# Designing a minibinder against the active-site face of thioredoxin

This site on thioredoxin offers little in the way of a pocket. A binder has to cover an exposed tryptophan and a low hydrophobic ridge while satisfying nearby backbone groups and charges. Everything said here about structures and binding comes from computational prediction, with nothing measured.

Target sequence: MADSVKEFTDANWKSEVLDSTTPVIVDFWAPWCGPCRMLAPTIEKLAAEFGDKVKVGKLNTDENTDTPGGLRISAIPTVLVFHGGKEVDRLVGVNPLNKFKDALEKLGVEA

Starting binder, 69 residues: DPDLKAAYVLAGALYEKRGETAKAERAKAIARRRGWPLIPAEQFIEEDLRNYLRLKRKFPRHLAPIINQ

Predicted starting complex, target first:
């Protein structure tokens, strides 16, 4: 479970997200955020279904403030899609699995 | 302080959900000044606020009435 969803931090953001050779899904969350916990199973399923085709991880906004600030994350949960070091999609709030699959399909990525 | 962040963001969402606009805006104003991300009121889950309190987290005393309802 935890092995398929990576932990992103301010310290590893460049190497894990910006420099990634695959698309990256980033779940911005906080422990006290109920909707964030509702979304977690969907993010886990996304990671399991796409395997090595997509890097999926989460960033705790309580412990990491620079990255969310720079990306202007004003609401949680928010999921960002990165490709080639650039933000290519932003999905705010709780979204169903198919919304994330649609975003990856736009990049030519199928499970 | 994560406990303080959670208290203001959750109280703001709860006040908004209950139509207490002035109190909602005061709590949200604090969160905005601190750069804390908000939770949209339509996605607020009161059970999570109560579970947060059961973990004995600290919060400003003046927020206690709304949190304990």
């Amino acid at each position: 479970m935890a092995d398929s969803v990576k932990e992103f931090t301010d310290a590893n953001w460049k190497s894990e997200v910006l420099d990634s050779t695959t698309p990256v899904i980033v779940d911005f969350w906080a422990p006290w955020c109920g909707p964030c916990r509702m979304l977690a199973p969907t993010i886990e399923k996304l990671a399991a279904e796409f395997g090595d085709k997509v890097k999926v991880g989460k960033l705790n906004t309580d412990e990491n403030t620079d990255t969310p600030g720079g990306l202007r994350i004003s609401a949680i949960p928010t999921v960002l899609v990165f490709h080639g070091g650039k933000e290519v999609d932003r999905l705010v709030g709780v979204n169903p699995l198919n919304k994330f699959k649609d975003a990856l399909e736009k990049l030519g990525v199928e499970a | 302080d994560p406990d303080l962040k959670a208290a203001y963001v959750l109280a703001g969402a709860l006040y908004e959900k209950r139509g207490e606009t002035a109190k909602a805006e005061r709590a949200k104003a604090i969160a905005r000044r601190r750069g804390w991300p908000l939770i949209p009121a339509e996605q607020f889950i009161e059970e999570d606020l109560r579970n947060y309190l059961r973990l004995k987290r600290k919060f400003p005393r003046h927020l206690a009435p709304i949190i304990n309802q």

In the starting model, binder K5, A6, V9, L10 and Y52 gather around target W32, and K5 also bonds to target D62 and the T61 backbone. A binder loop lies alongside: P37 rests on target A75 and I76, L38 forms backbone hydrogen bonds with target S74 and I76, I39 covers target W32, C33 and P35, and Q43 meets target P35 and G93.

Each step modifies the template, meaning the best design so far, and is compared with it.

## 1. K5Y/P40W

K5Y/P40W ranks lower than the template. Tyrosine cannot reproduce the salt bridge from binder K5 to target D62, and tryptophan adds bulk where P40 only grazes target I76. The variant has no reliable pose, so both explanations are inferences.

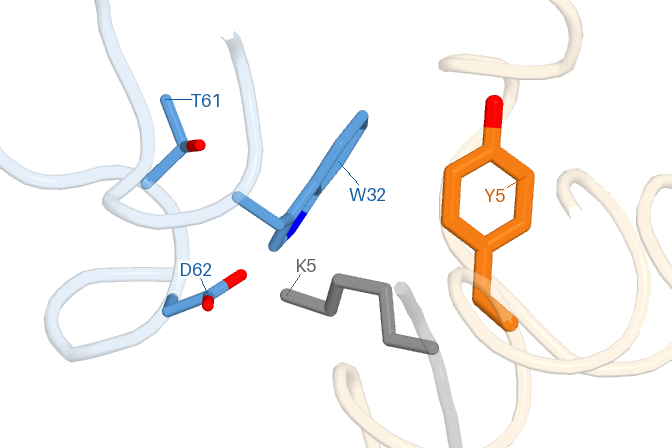
K5Y is shown near target W32, T61 and D62, with the old side chain gray, the new one orange and target residues blue. In every panel, a dashed line is a polar contact in that particular model; some don't hold up in repeat predictions, and the text doesn't count them.

## 2. K5E/I39D

K5E/I39D is predicted to bind worse, and no dependable complex emerges. Both substitutions introduce acids: one faces target D62, which should repel it, and the other replaces the isoleucine covering target W32, C33 and P35, where burying a charge is probably costly.

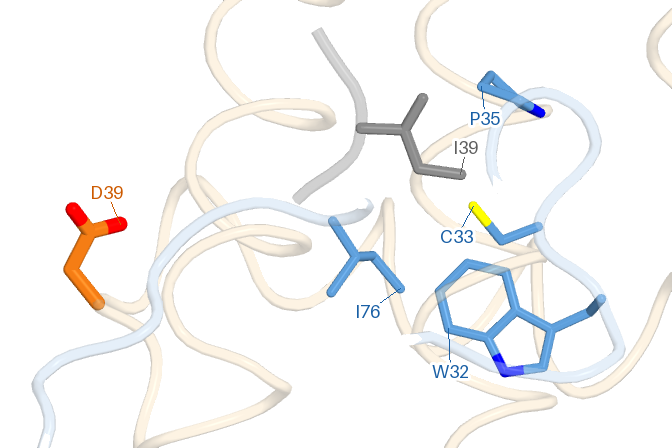
I39D is shown with target W32, C33, P35 and I76, the variant overlaid on the template's pose.

## 3. P2Y/A6Y

P2Y/A6Y ranks about level with the template, which stays. Binder Y2 leans on target D62, while Y6 lies against target W32 and hydrogen-bonds to its backbone. Binder P40 gains target A75, and E47 pairs with target R37. These gains may be offset as binder L10 and Y52 leave target W32 and K5 loses its bond to target T61.

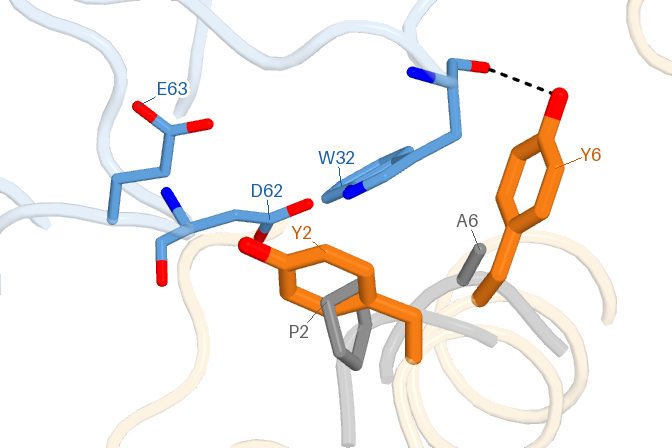
A6Y and P2Y appear beside target W32, D62 and E63.

## 4. K5H/V9F/I45L

K5H/V9F/I45L is expected to be a weaker binder, and its placement is uncertain. Histidine is shorter than lysine and mostly neutral, a poor partner for target D62, while phenylalanine may crowd target W32. Binder I45 has no stable target contact to lose.

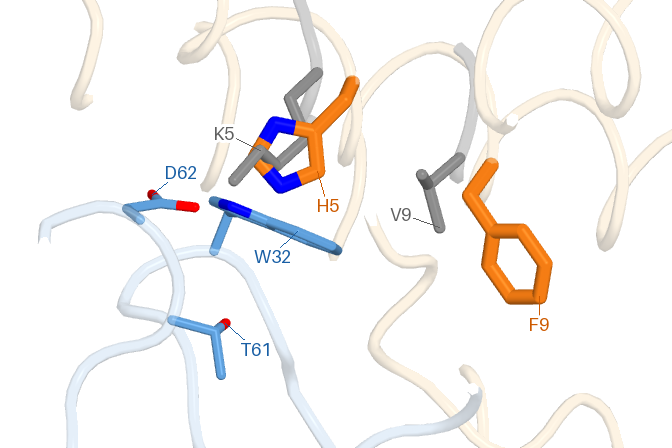
K5H and V9F are superimposed on the template's pose near target W32, T61 and D62.

## 5. P37I/I39Y

P37I/I39Y ranks lower and docks without confidence. Losing the proline against target A75 and I76 may loosen the binder loop, and tyrosine may be too large for the space I39 fills over target W32, C33 and P35.

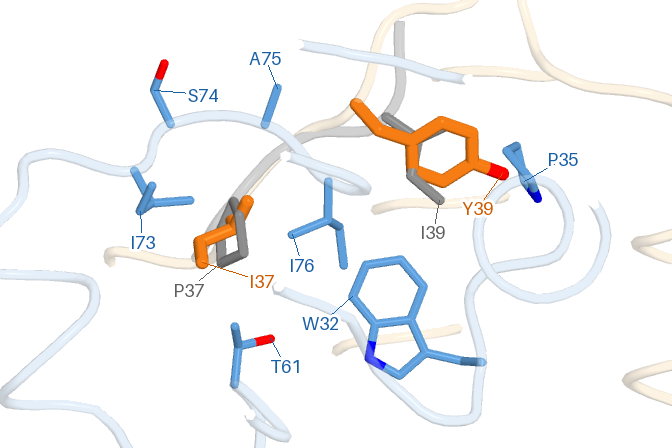
P37I and I39Y are drawn with target residues including W32, P35, A75 and I76.

## 6. P37K/L38F

With P37K/L38F, the design is predicted to bind worse and has no settled pose. Lysine brings flexibility and charge to the nonpolar target A75 and I76. Binder L38 bonds to the target through its backbone, so phenylalanine could interfere indirectly by reshaping the loop.

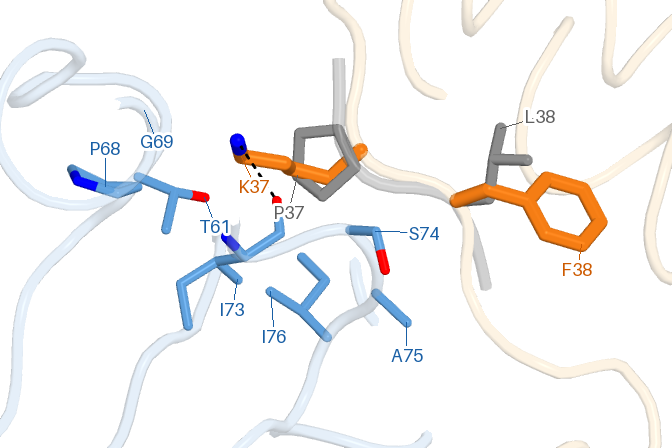
P37K and L38F are shown near target residues including I73, S74, A75 and I76.

## 7. P2Y/D48W

P2Y/D48W ranks lower, with no trustworthy pose. Binder P2 only brushes target W32 and D62, and D48 has no lasting target contact, so the contacts do not explain the result. Since Y2 is tolerated in step 3, suspicion leans toward the tryptophan.

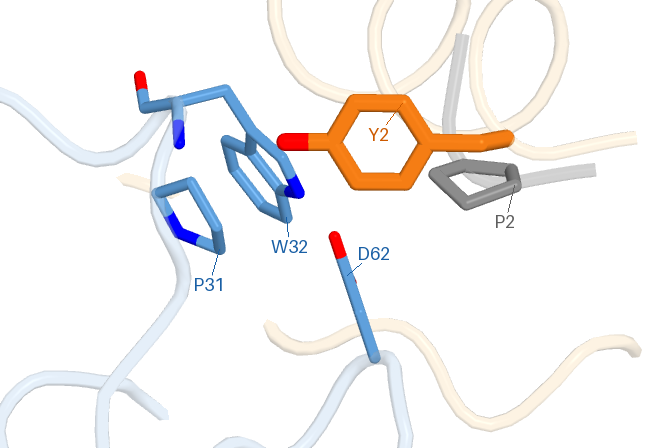
P2Y is overlaid on the template's pose beside target P31, W32 and D62.

## 8. L10A/N51L

L10A/N51L is expected to be a much stronger binder and becomes the template. Binder position 10 withdraws from target W32, while L51, in helix 3, reaches a ring that the asparagine did not. Binder Y52 also leaves that ring, and K5 loses its bond to target T61.

Elsewhere, binder P40 meets target A75, I45 meets target G34, and E47 forms a salt bridge with target R37. The binder may be seating itself better overall, though neither substitution can be credited alone.

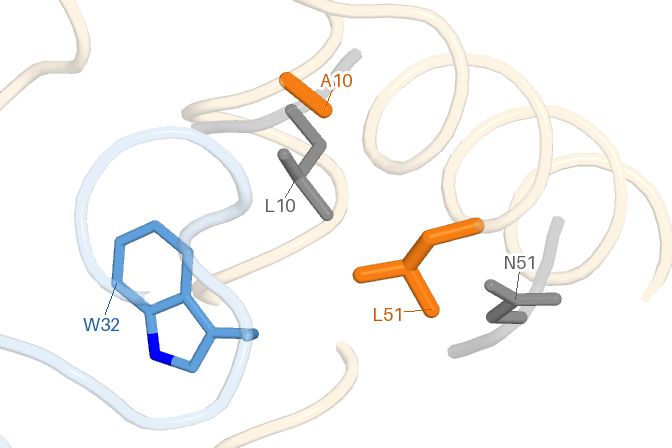
L10A and N51L are shown around target W32.

## 9. K5F/E47D/L51Q

K5F/E47D/L51Q ranks far lower than the new template and cannot be placed reliably. It removes the charge facing target D62, shortens the acid reaching target R37 and puts a polar amide where leucine meets target W32. Any of these could contribute.

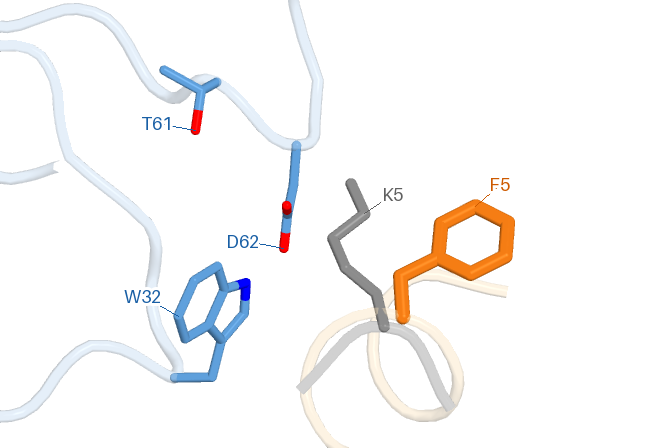
K5F is drawn with target W32, T61 and D62.

## 10. I39L/E47N

I39L/E47N is predicted to bind much worse, leaving no credible pose. Leucine stays hydrophobic, but its different branching may fit target W32, C33 and P35 less well. Asparagine has neither the charge nor the reach that glutamate offers target R37.

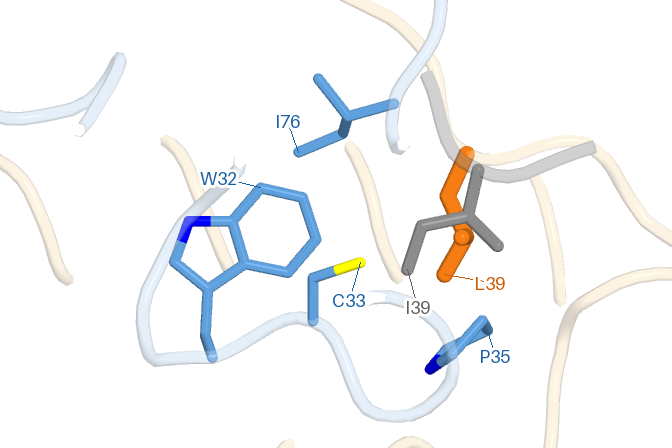
I39L appears against target W32, C33, P35 and I76.

## 11. K5M/L38H/E47L

K5M/L38H/E47L is expected to be a far weaker binder, with an unresolved pose. Nonpolar side chains replace the binder's salt-bridge partners for target D62 and R37, and histidine may disturb the backbone pairing with target S74 and I76.

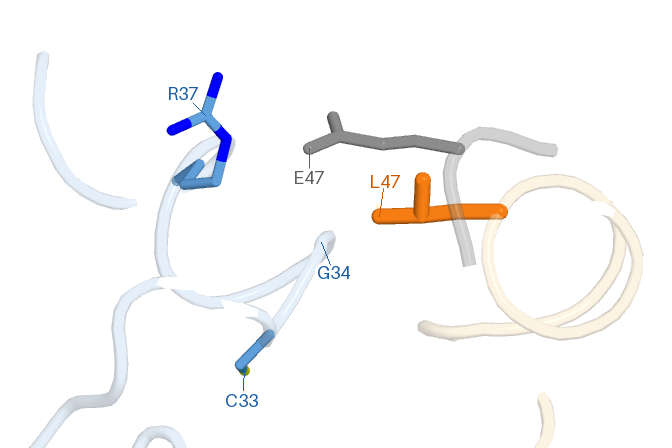
E47L is laid onto the template's pose near target C33, G34 and R37.

## 12. Q43A/D48S

Q43A/D48S ranks much lower. In the template, binder Q43 spans target P35, G93 and V94 and hydrogen-bonds to the V94 backbone, whereas alanine reaches only P35. Binder D48 now bonds to the target G34 backbone, but serine merely skims target P35. Both replacements appear too short to keep these contacts.

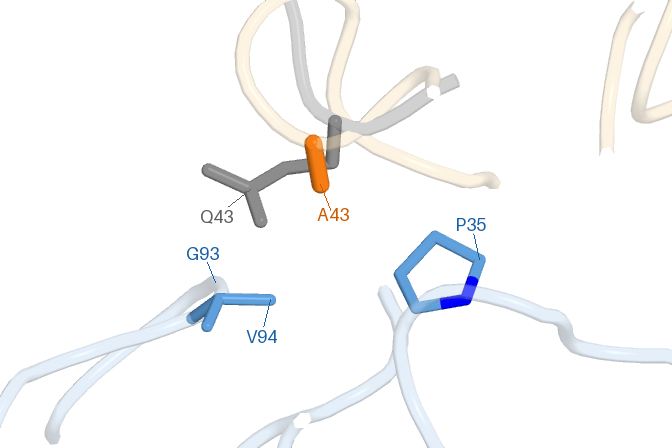
Q43A is shown with target P35, G93 and V94.

## 13. A6E/P37D

A6E/P37D is predicted to bind far worse and finds no convincing pose. Acids replace small nonpolar residues against target W32 and against target A75 and I76, surfaces unlikely to compensate a carboxylate for shedding water.

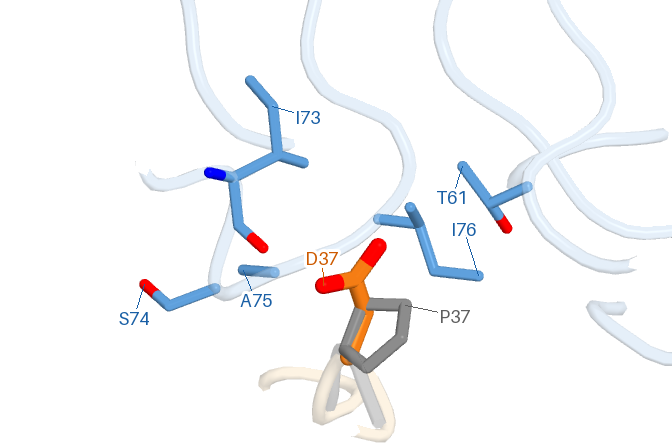
P37D is superimposed on the template's pose near target residues including S74, A75 and I76.

## 14. A10F/E47Y

A10F/E47Y ranks higher and is carried forward. Binder F10 reaches target W32, which alanine cannot, plausibly giving a favorable contact between aromatic rings. Y47 gives up the salt bridge but lies along target G34 and R37 and hydrogen-bonds to the arginine, so a charge is not essential here. Binder I45 also gains target P35.

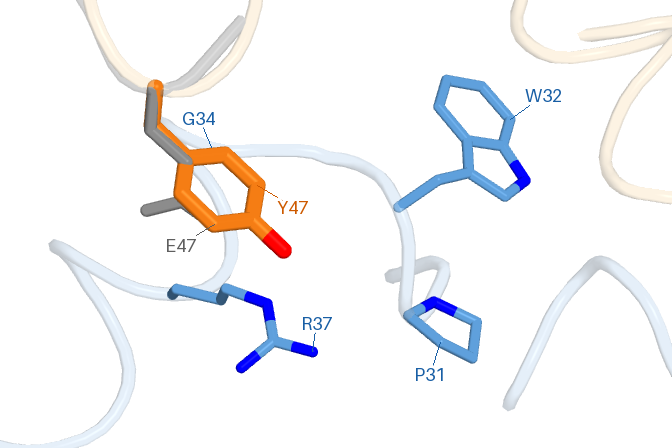
E47Y is drawn beside target P31, W32, G34 and R37.

## 15. P2S/Q43Y/Y47E

P2S/Q43Y/Y47E is predicted to bind better and takes over as the template. Binder S2 hydrogen-bonds to target D62, as proline's side chain cannot. Y43 covers target P35, G93 and V94 with a broad ring, though without glutamine's hydrogen bond. E47 restores the salt bridge to target R37, while binder L51 slips off target W32. The gain belongs to the combination.

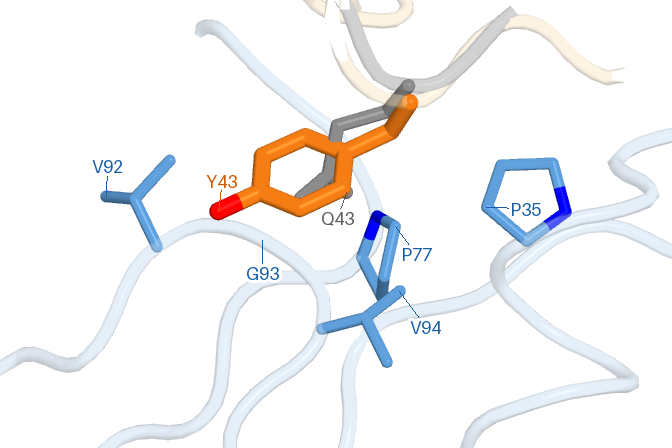
Q43Y is shown among target P35, P77, V92, G93 and V94.

## 16. K5F/E47D

K5F/E47D is expected to be a much weaker binder, without a dependable pose. Phenylalanine cannot pair with target D62, and aspartate may fall short of target R37. The result echoes step 9, this time with binder L51 unchanged.

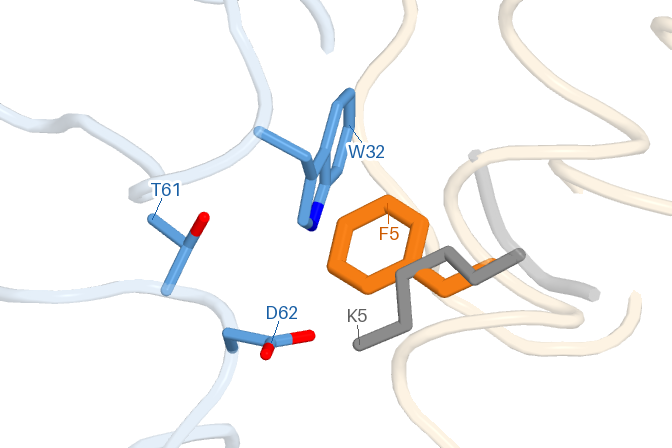
K5F appears next to target W32, T61 and D62.

## 17. A6Y/L38W/E47D

A6Y/L38W/E47D ranks far lower, and its docking is uncertain. Binder Y6 fits against target W32 in step 3, but may have less room with F10 present. Tryptophan could distort the loop pairing with target S74 and I76, and the acid facing target R37 is again shortened.

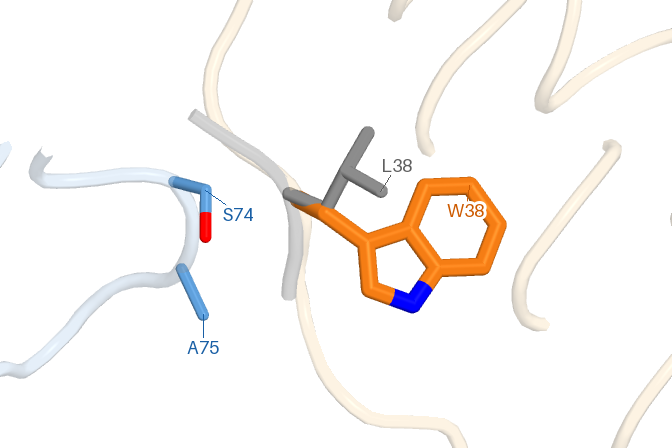
L38W is drawn with target S74 and A75.

## 18. I45S/D48E

I45S/D48E is predicted to bind much worse. Serine abandons the contacts of binder I45 with target G34, P35 and M38. Glutamate keeps the charge of binder D48 but loses its hydrogen bond to the target G34 backbone, suggesting that length matters. Binder F10 also comes away from target W32.

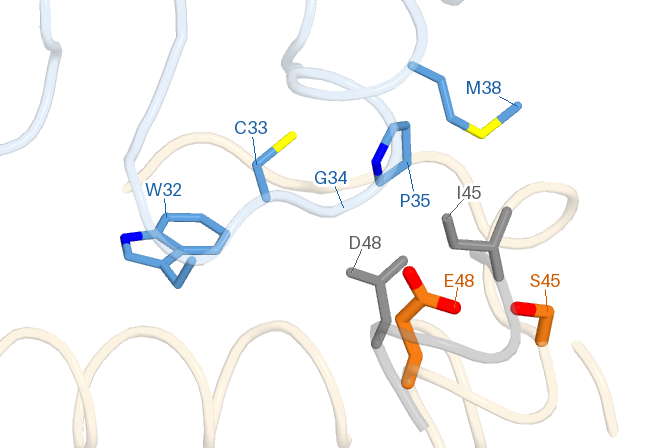
D48E and I45S are shown near target W32, C33, G34, P35 and M38.

## The resulting design

The best design is the template from step 15, carrying P2S/L10F/Q43Y/N51L relative to the start. It ranks far higher than the starting binder, and its interface is predicted with confidence.

Final sequence: DSDLKAAYVFAGALYEKRGETAKAERAKAIARRRGWPLIPAEYFIEEDLRLYLRLKRKFPRHLAPIINQ

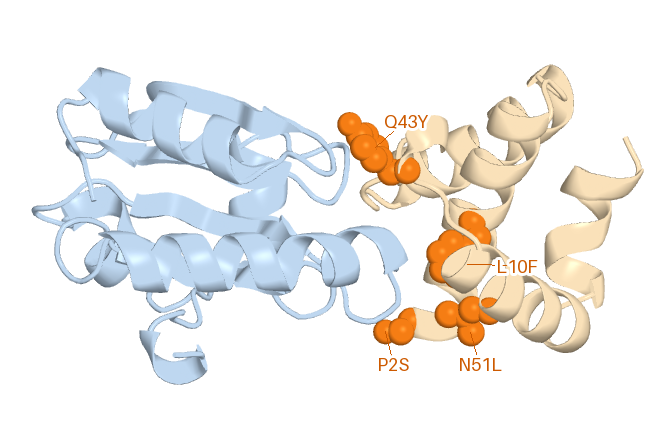
The whole final complex shows the target in pale blue, the binder in pale orange and side chains that differ from the start as orange spheres.

## What this target wants

The predictions favor a largely nonpolar enclosure for target W32, formed by binder K5, A6, V9, F10 and I39. They favor keeping the binder loop's P37, L38 and P40 against target S74 to I76, with its backbone pairing intact. Binder I45 supplies a hydrophobic side chain for target G34, P35 and M38, and position 43 suits one large enough to span target P35 to V94, such as tyrosine. L51 arrives with the largest improvement, although its own target contact does not persist.

Around this core, the models prefer polar partners with the right reach: binder K5 and S2 for target D62, D48 for the target G34 backbone, and glutamate or tyrosine at binder position 47 for target R37.

They disfavor acids against the hydrophobic surface and truncation of binder positions 43 or 45. Every variant replacing binder K5, P37, L38, I39 or D48 ranks lower, as does every one with E47D. Because substitutions always come in combinations, these preferences remain inferences about individual positions.